# Tuning a nanobody against a phage head-to-tail adaptor

The target is a head-to-tail adaptor from an unclassified Caudoviricetes phage, possibly a single domain: MHYFPNHVVTVVEAEIAAIKSTLARPEGEDVSRMARQRAASMLTRGEIESHEYPSAVIGQARDLLIEDRRKGGPAWCVFRQEWRVRVLQA

The starting binder is a nanobody: QVQLVESGGGLVQAGGSLRLSCAASGSISSINVMGWYRQAPGKQRELVAAISNDGSTDYADSVKGRFTISRDNAKNTVYLQMNSLKPGDTAVYYCNLRDLTLGTVPEYWGQGTQVTVSS

Modelled complex:
């Protein structure tokens, strides 16, 4: 178990919260659907256990948001706004 | 609650075909995965095939090219077409449904249907 400085923990938590907020918005619905489907495929293939599914959804969503950024898509725009607000005001 | 009802199992000679069906009833989200697992005596339950509501599929290597999974989303029913059956396919086949939320993956199982392939 490694100790992390409080600032690093806060930034990681802010990123996860921003992803979750983005997935709840209409702009994030395609990312949400694809992230859930990818995590479910991992579960079906035995790559993760059921208790790991929520974390896998977040991880897949992060990857999908990075791809959406390249396209200038609406999910990335919302995520960046959500993340910037949470990180700058933390 | 979700209930799963399997049908279509039975006895068939090697090289033959069977078609399994599984109808799901109850409260099911629009994003889910349905599929088939099987268990032979003394062995662990293993994936046979799974299909999501968008049509994406996963197959066990041992059944690729011989089995085809499909679904009717309007009826929440999944089908398994089993061709070129071998004695090694003999097992109880279980229907499975995983309901995909953001935070959980509730899972449901049918009672199972016996498939027996004679040589």
């Amino acid at each position: 178990m490694h100790y992390f400085p409080n600032h690093v923990v806060t930034v990681v938590e802010a990123e996860i919260a921003a992803i979750k907020s983005t997935l709840a918005r209409p702009e994030g619905e395609d990312v949400s659907r694809m992230a859930r489907q990818r995590a479910a495929s991992m579960l079906t293939r035995g790559e993760i256990e059921s208790h790991e599914y929520p974390s896998a959804v977040i991880g897949q969503a992060r990857d999908l948001l990075i791809e959406d950024r390249r396209k200038g898509g609406p999910a990335w725009c919302v995520f960046r706004q959500e993340w910037r607000v949470r990180v700058l005001q933390a | 609650q979700v209930q799963l009802v399997e049908s279509g199992g039975g006895l068939v000679q090697a090289g033959g075909s069977l078609r399994l069906s599984c109808a799901a009833s109850g409260s099911i989200s629009s994003i889910n995965v349905m599929g088939w697992y099987r268990q032979a005596p003394g062995k662990q339950r293993e994936l046979v095939a799974a299909i999501s509501n968008d049509g994406s599929t996963d197959y066990a290597d041992s059944v690729k090219g011989r089995f085809t999974i499909s679904r009717d989303n309007a009826k929440n029913t999944v089908y398994l077409q089993m061709n070129s059956l071998k004695p090694g396919d003999t097992a109880v086949y279980y229907c499975n449904l995983r309901d995909l939320t953001l935070g959980t993956v509730p899972e449901y199982w049918g009672q199972g249907t016996q498939v027996t392939v004679s040589s």

The site is mostly helical, combining nonpolar target residues (Leu23, Ala40, Leu43, Val57, Ile58) with Tyr53 and polar ones (Arg36, Gln37, Ser41, Thr44, Arg45). Structures and outcomes all come from computer prediction, not experiment.

Numbering is sequential along each chain, not by an antibody scheme. Mutated residues belong to the binder, and those they touch to the target. The parent is the best design so far.

## Trial 1: T104S

Thr104 in CDR3 grazes the target's Tyr53. Is predicted binding preserved with T104S?

Preserved and improved, so this becomes the parent. Serine grazes Tyr53 too, and the contacts do not explain why losing a methyl group helps.

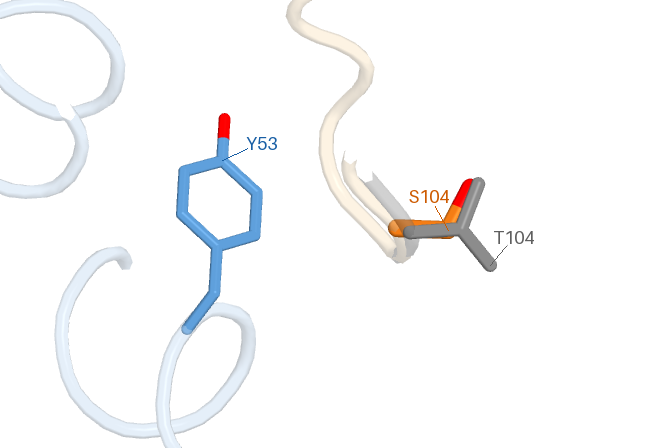
T104S beside Tyr53, with the old side chain gray, the new one orange and target residues blue. Each close-up shows one of several predicted models, with close polar atoms joined by dashes; the text counts only contacts that most of the models share.

## Trial 2: N53Y + L102F

The binder's Asn53 in CDR2 has no steady contact, while Leu102 packs against Leu23 and Arg36. Is N53Y + L102F a worse predicted binder than the parent?

Yes, far worse, with no reliable pose. Either aromatic ring may be too bulky.

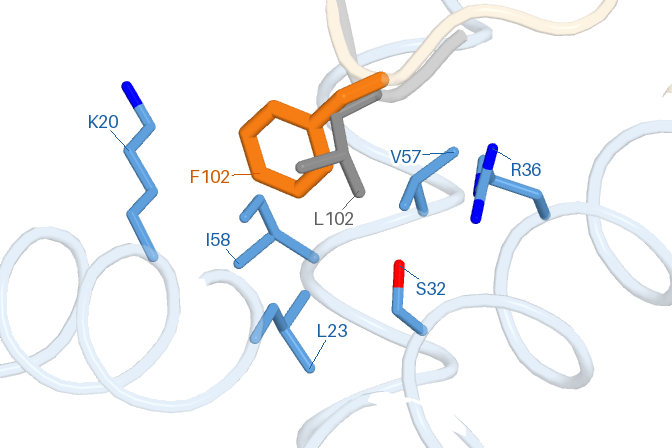
L102F with target Leu23, Arg36 and Val57.

## Trial 3: L100F + S104G

Leu100 lies against Arg36, Gln37 and Ala40, its backbone hydrogen-bonding to Arg36. Ser104 brushes Tyr53. Does L100F + S104G leave predicted binding unchanged?

No, it drops steeply, and the placement is uncertain. The ring may crowd the helix, or glycine may loosen CDR3.

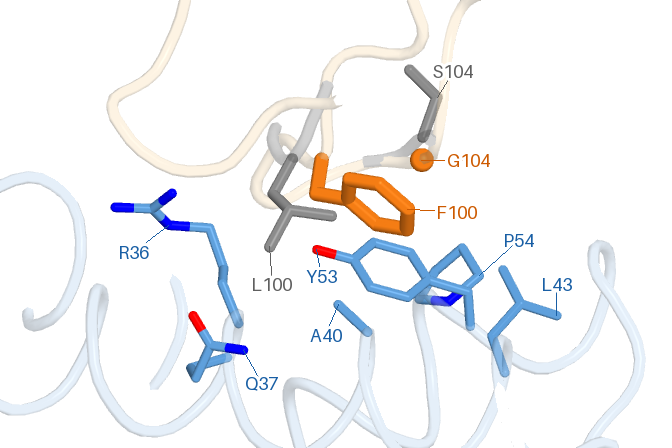
L100F + S104G with target Arg36, Ala40 and Tyr53.

## Trial 4: D58T + L102A

Asp58 hydrogen-bonds to Ser41, touches Thr44 and forms a salt bridge with Arg45. Leu102 contacts Leu23 and Arg36. Is modelled binding preserved with D58T + L102A?

No, it is greatly reduced, without a dependable pose. Losing the charge or most of the leucine side chain could be responsible.

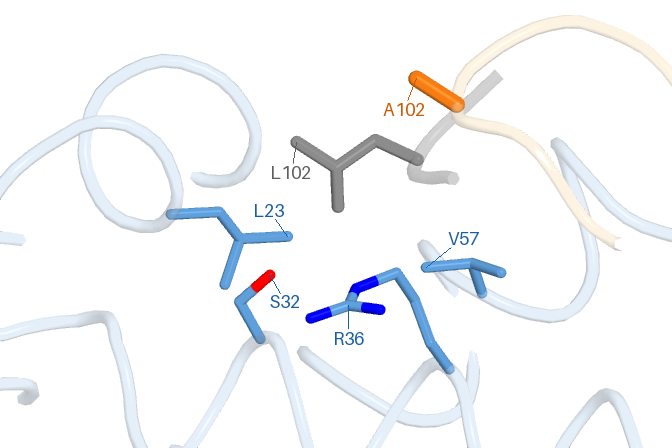
L102A with target Leu23 and Arg36.

## Trial 5: L100M + G103L

Leu100 rests on Arg36, Gln37 and Ala40, while Gly103 scarcely reaches Pro54. Is L100M + G103L expected to bind worse than the parent?

No, it is predicted to bind better, and both mutations stay. Met100 keeps the backbone bond and packs on Ala40, Leu43 and Tyr53. Leu103 reaches Lys20, Pro54, Val57 and Ile58, plausibly covering a nonpolar patch that glycine left bare. The gain comes despite the binder's Asp58 losing its salt bridge and hydrogen bond.

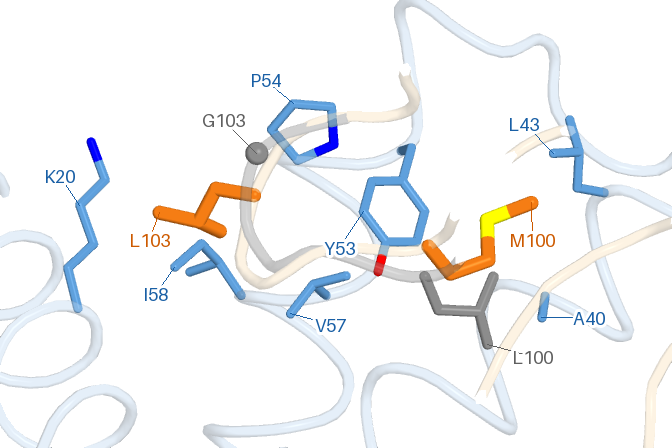
L100M + G103L with target Leu43, Tyr53, Val57 and Ile58.

## Trial 6: D54Q + S56W

In CDR2, Asp54 touches Gln37 and hydrogen-bonds to Ser41, and Ser56 meets Ser41 and Thr44. Does D54Q + S56W leave computed binding unchanged?

No, it falls sharply, and no trustworthy pose emerges. Both side chains grow, perhaps beyond the room available against the helix.

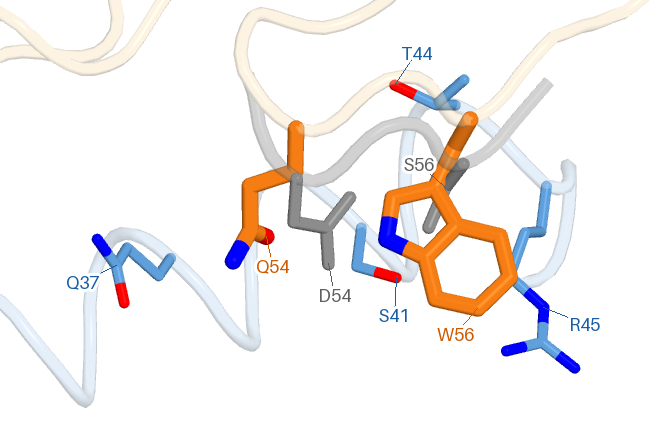
D54Q + S56W with target Gln37, Ser41 and Thr44.

## Trial 7: S56L

Ser56 sits against Ser41 and Thr44. Is predicted binding preserved with S56L?

Preserved and improved, making this the parent. Leucine also reaches Arg45, probably packing against the carbon-rich parts of these polar side chains. Nearby, the binder's Asn53 gains a hydrogen bond to Gln37, while its Asp54 loses the one to Ser41.

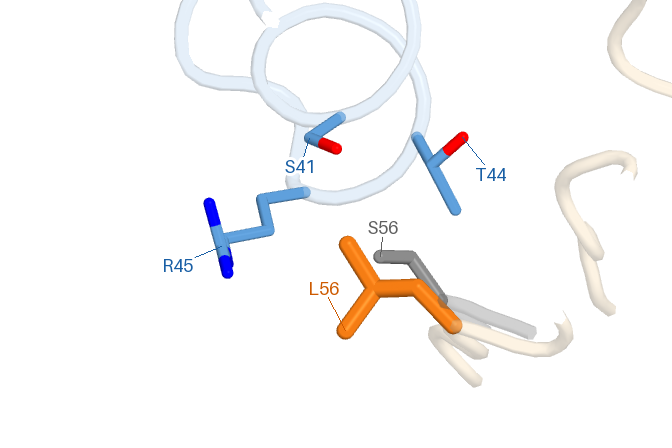
S56L with target Ser41, Thr44 and Arg45.

## Trial 8: D54T + L103V

Asp54 now only skims Gln37 and Ser41, while Leu103 packs on Lys20, Val57 and Ile58. Is D54T + L103V a worse predicted binder?

Yes, much worse, with no secure placement. Valine may be too short for the patch, though threonine could share the blame.

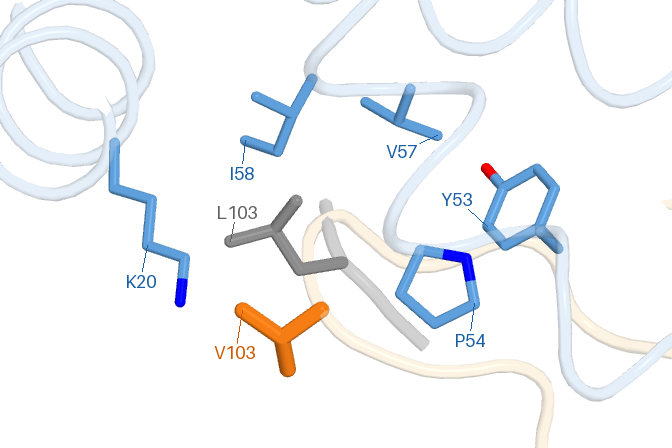
L103V with target Lys20, Val57 and Ile58.

## Trial 9: L102I + S104K

Leu102 now contacts Leu23 and Ala24, and Ser104 grazes Tyr53. Does L102I + S104K leave modelled binding unchanged?

No, it goes down. Isoleucine keeps Leu23 but loses Ala24, and lysine still only grazes Tyr53. Branching next to the backbone may fit poorly at 102, although the lysine's effect is not separated.

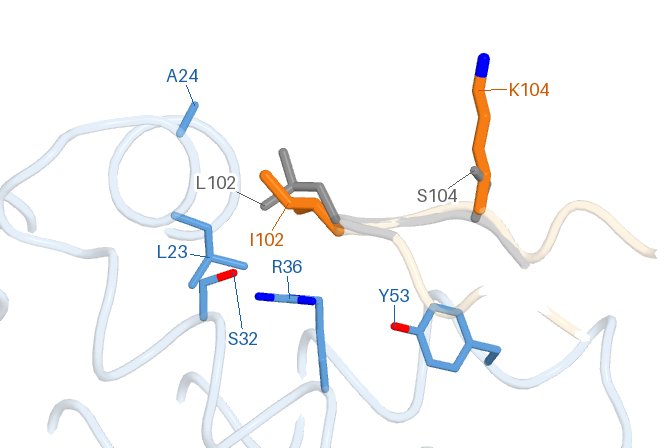
L102I + S104K with target Leu23, Ala24 and Tyr53.

## Trial 10: L102I + L103V

Together, Leu102 and Leu103 cover Lys20, Leu23, Ala24, Val57 and Ile58. Is predicted binding preserved with L102I + L103V?

No, it is greatly reduced, and the pose is unreliable. Both replacements remain hydrophobic, suggesting that shape and reach matter too.

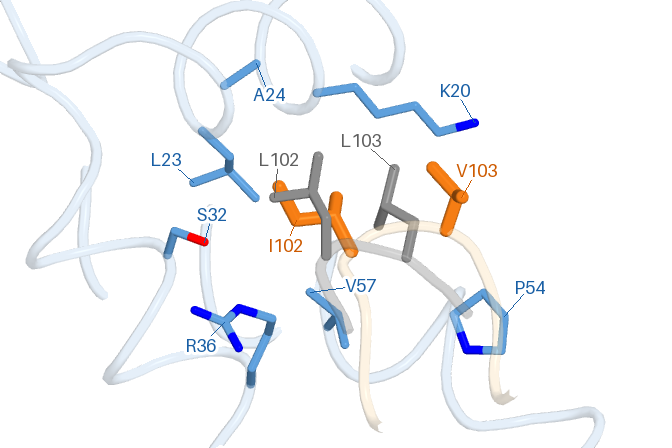
L102I + L103V with target Lys20, Leu23, Ala24 and Val57.

## Trial 11: M100L

Met100 packs on Ala40, Leu43 and Tyr53, with a backbone bond to Arg36. Is M100L expected to bind worse?

No, predicted binding is about the same, and the parent stands. Leucine makes the same contacts. This reversal points to G103L as the main source of the gain in trial 5.

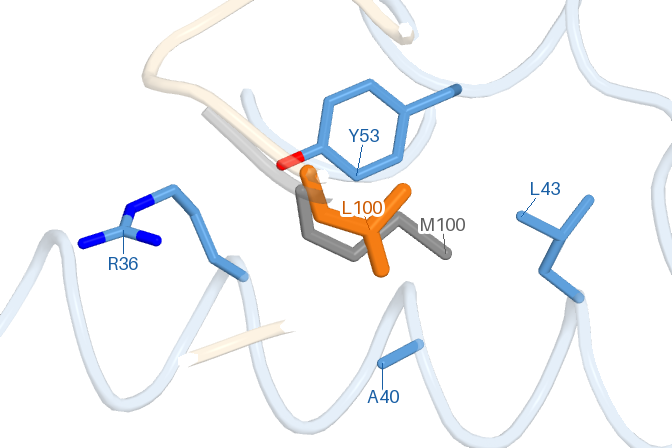
M100L with target Arg36, Ala40, Leu43 and Tyr53.

## Trial 12: V105F

Val105 rests against Tyr53. Does V105F leave computed binding unchanged?

No, it plunges, leaving no credible pose. This lone mutation suggests that the spot suits a compact side chain and cannot accommodate the ring.

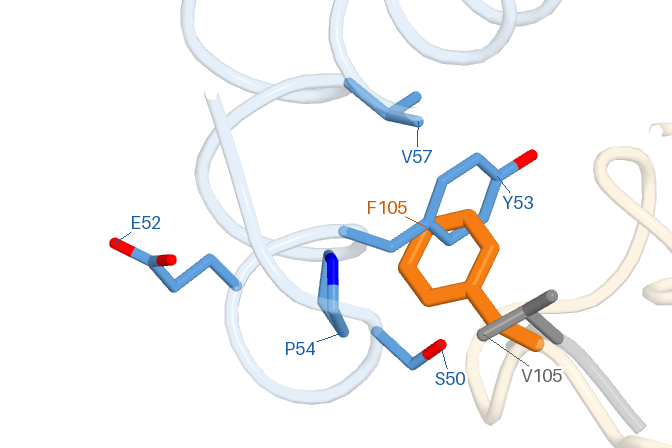
V105F laid onto the parent's pose, with target Ser50, Tyr53 and Pro54.

## Trial 13: T101M + P106E

Thr101 hydrogen-bonds through its backbone to Tyr53, and Pro106 has no steady contact. Is predicted binding preserved with T101M + P106E?

Preserved and improved, so both carry forward. Met101 keeps the bond and Glu106 gains no steady partner. The contacts neither explain the gain nor assign it to one mutation.

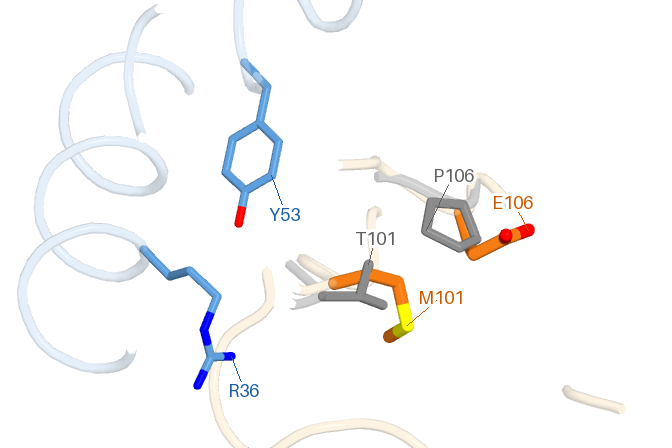
T101M + P106E with target Arg36 and Tyr53.

## Trial 14: S104E + V105E

Ser104 brushes Tyr53, while Val105 packs on Ser50 and Tyr53. Is S104E + V105E a worse predicted binder?

Yes, far worse, with no convincing placement. Burying a charge where valine sat would probably be costly, and the adjacent glutamates may repel each other.

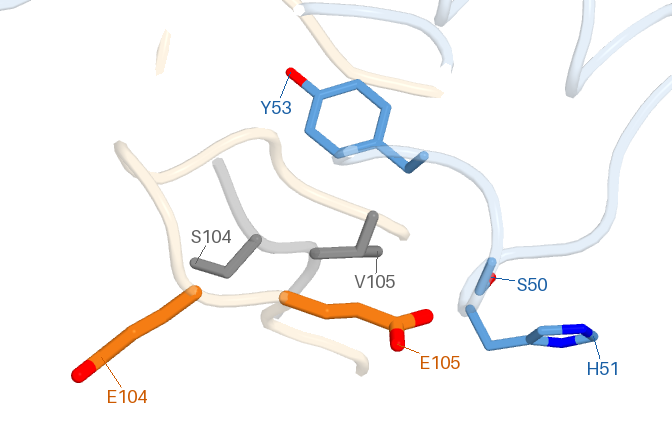
S104E + V105E laid onto the parent's pose, with target Ser50 and Tyr53.

## Trial 15: L102K + S104K

Leu102 lies against Leu23 and Ala24, and Ser104 skims Tyr53. Does L102K + S104K leave modelled binding unchanged?

No, it falls steeply. Lys102 merely grazes Tyr53, Lys104 has no steady contact, and the binder's Met100 loses its bond to Arg36. Positive charge may be unwelcome near the target's Lys20 and Arg36.

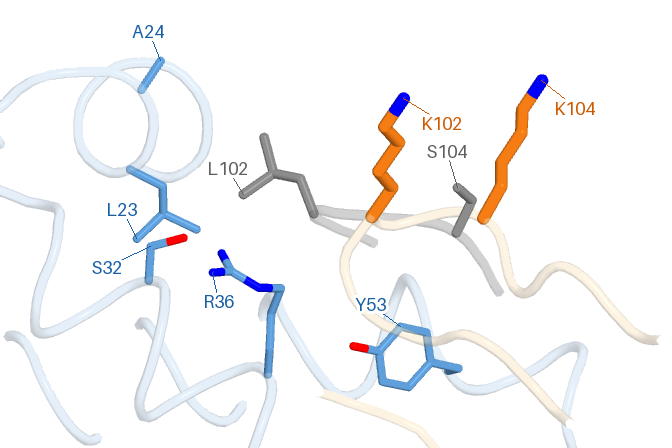
L102K + S104K with target Leu23, Ala24, Arg36 and Tyr53.

## Trial 16: L102Q + L103M

Leu102 contacts Leu23 and Ala24, and Leu103 contacts Lys20, Val57 and Ile58. Is predicted binding preserved with L102Q + L103M?

Yes, essentially, though the parent stays. Gln102 lightly touches its surroundings, Met103 packs on Pro54, Val57 and Ile58, and Met100's backbone bond is lost. Neutral glutamine seems tolerable, at least while methionine covers the nonpolar patch.

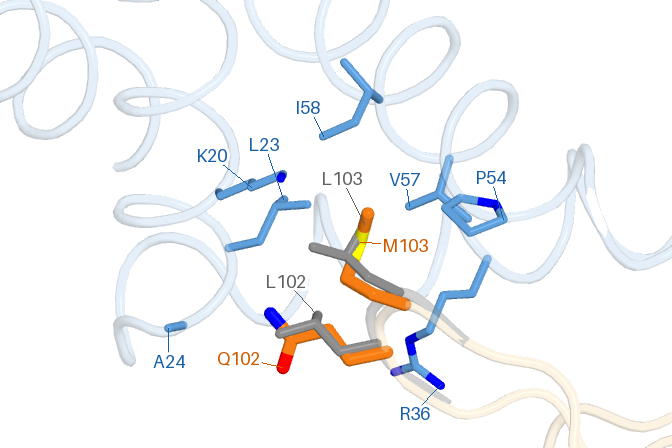
L102Q + L103M with target Leu23, Pro54, Val57 and Ile58.

## Trial 17: M100F + L102I

Met100 sits on Ala40, Leu43 and Tyr53, and Leu102 on Leu23 and Ala24. Is M100F + L102I expected to bind worse?

Yes, predicted binding is much weaker. Phe100 keeps methionine's contacts, but Ile102 loses Ala24. The binder's Val33 also leaves Ala40, and its Asn53 and Asp54 leave Gln37. The ring may nudge these loops away, though isoleucine could contribute.

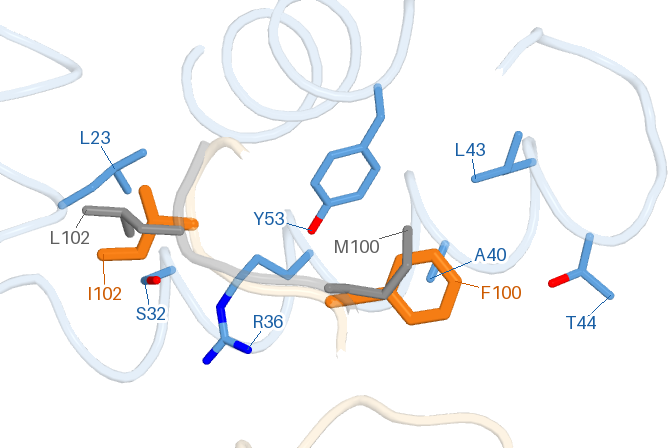
M100F + L102I with target Leu23, Ala40, Leu43 and Tyr53.

## Trial 18: I31L + M101R

Ile31 in CDR1 packs on Arg33, Arg36 and Gln37, and Met101's backbone bonds to Tyr53. Does I31L + M101R leave computed binding unchanged?

No, it drops sharply. Leu31 trades Arg33 for Ala40, Arg101 keeps the bond, and the binder's Val33, Asn53 and Asp54 lose the same contacts as in trial 17. A shifted CDR1 or repulsion from the target's Arg36 could be the cause.

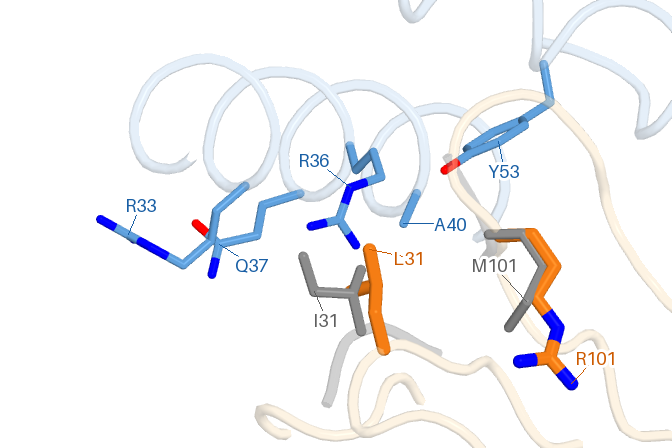
I31L + M101R with target Arg33, Arg36, Gln37 and Tyr53.

## Trial 19: D58W

Asp58 touches Arg45 without a salt bridge. Is predicted binding preserved with D58W?

Yes, essentially, and the parent is retained. Tryptophan lies against Thr44 and Arg45, suggesting that this position has room and, in this parent, needs no charge.

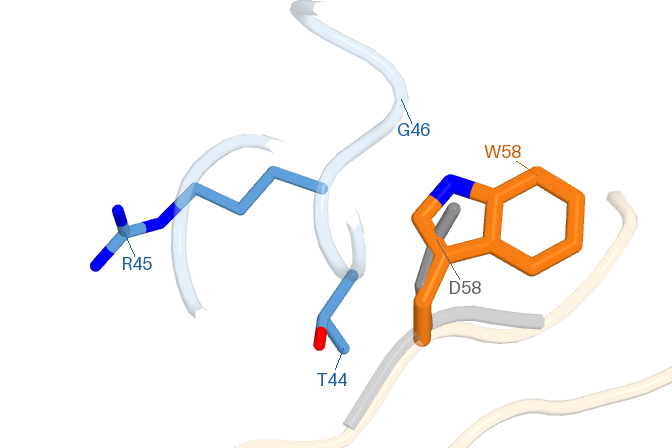
D58W with target Thr44, Arg45 and Gly46.

## What the target wants

The best design comes from trial 13 and carries S56L + L100M + T101M + G103L + T104S + P106E. Its interface is confidently modelled, and its predicted binding is far better than the starting nanobody's.

The final sequence: QVQLVESGGGLVQAGGSLRLSCAASGSISSINVMGWYRQAPGKQRELVAAISNDGLTDYADSVKGRFTISRDNAKNTVYLQMNSLKPGDTAVYYCNLRDMMLLSVEEYWGQGTQVTVSS

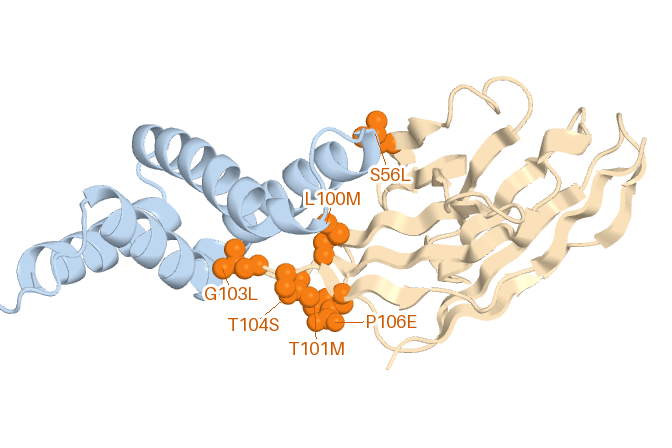
The final complex, with the target pale blue, the binder pale orange and side chains that differ from the start as orange spheres.

The predictions favor aliphatic packing from CDR3. Binder position 103 suits leucine, or possibly methionine, against the target's Val57 and Ile58. Position 100 accepts leucine or methionine against Ala40, Leu43 and Tyr53. Leucine at 102 meets Leu23 and Ala24, with glutamine tolerated alongside Met103. Serine is preferred to threonine at 104, and compact valine suits 105. The backbones of 100 and 101 hydrogen-bond to the target's Arg36 and Tyr53.

Outside CDR3, the models favor leucine at 56 against the target's Ser41, Thr44 and Arg45, and keeping the binder's Ile31, Asn53 and Asp54 around Gln37. Position 58 can take aspartate or tryptophan.

The clearest thing to avoid is phenylalanine at 105. On weaker evidence from paired mutations, the predictions also disfavor aromatic rings at 53, 56, 100 and 102, isoleucine or alanine at 102, valine at 103, and charges at 101, 102, 104 and 105.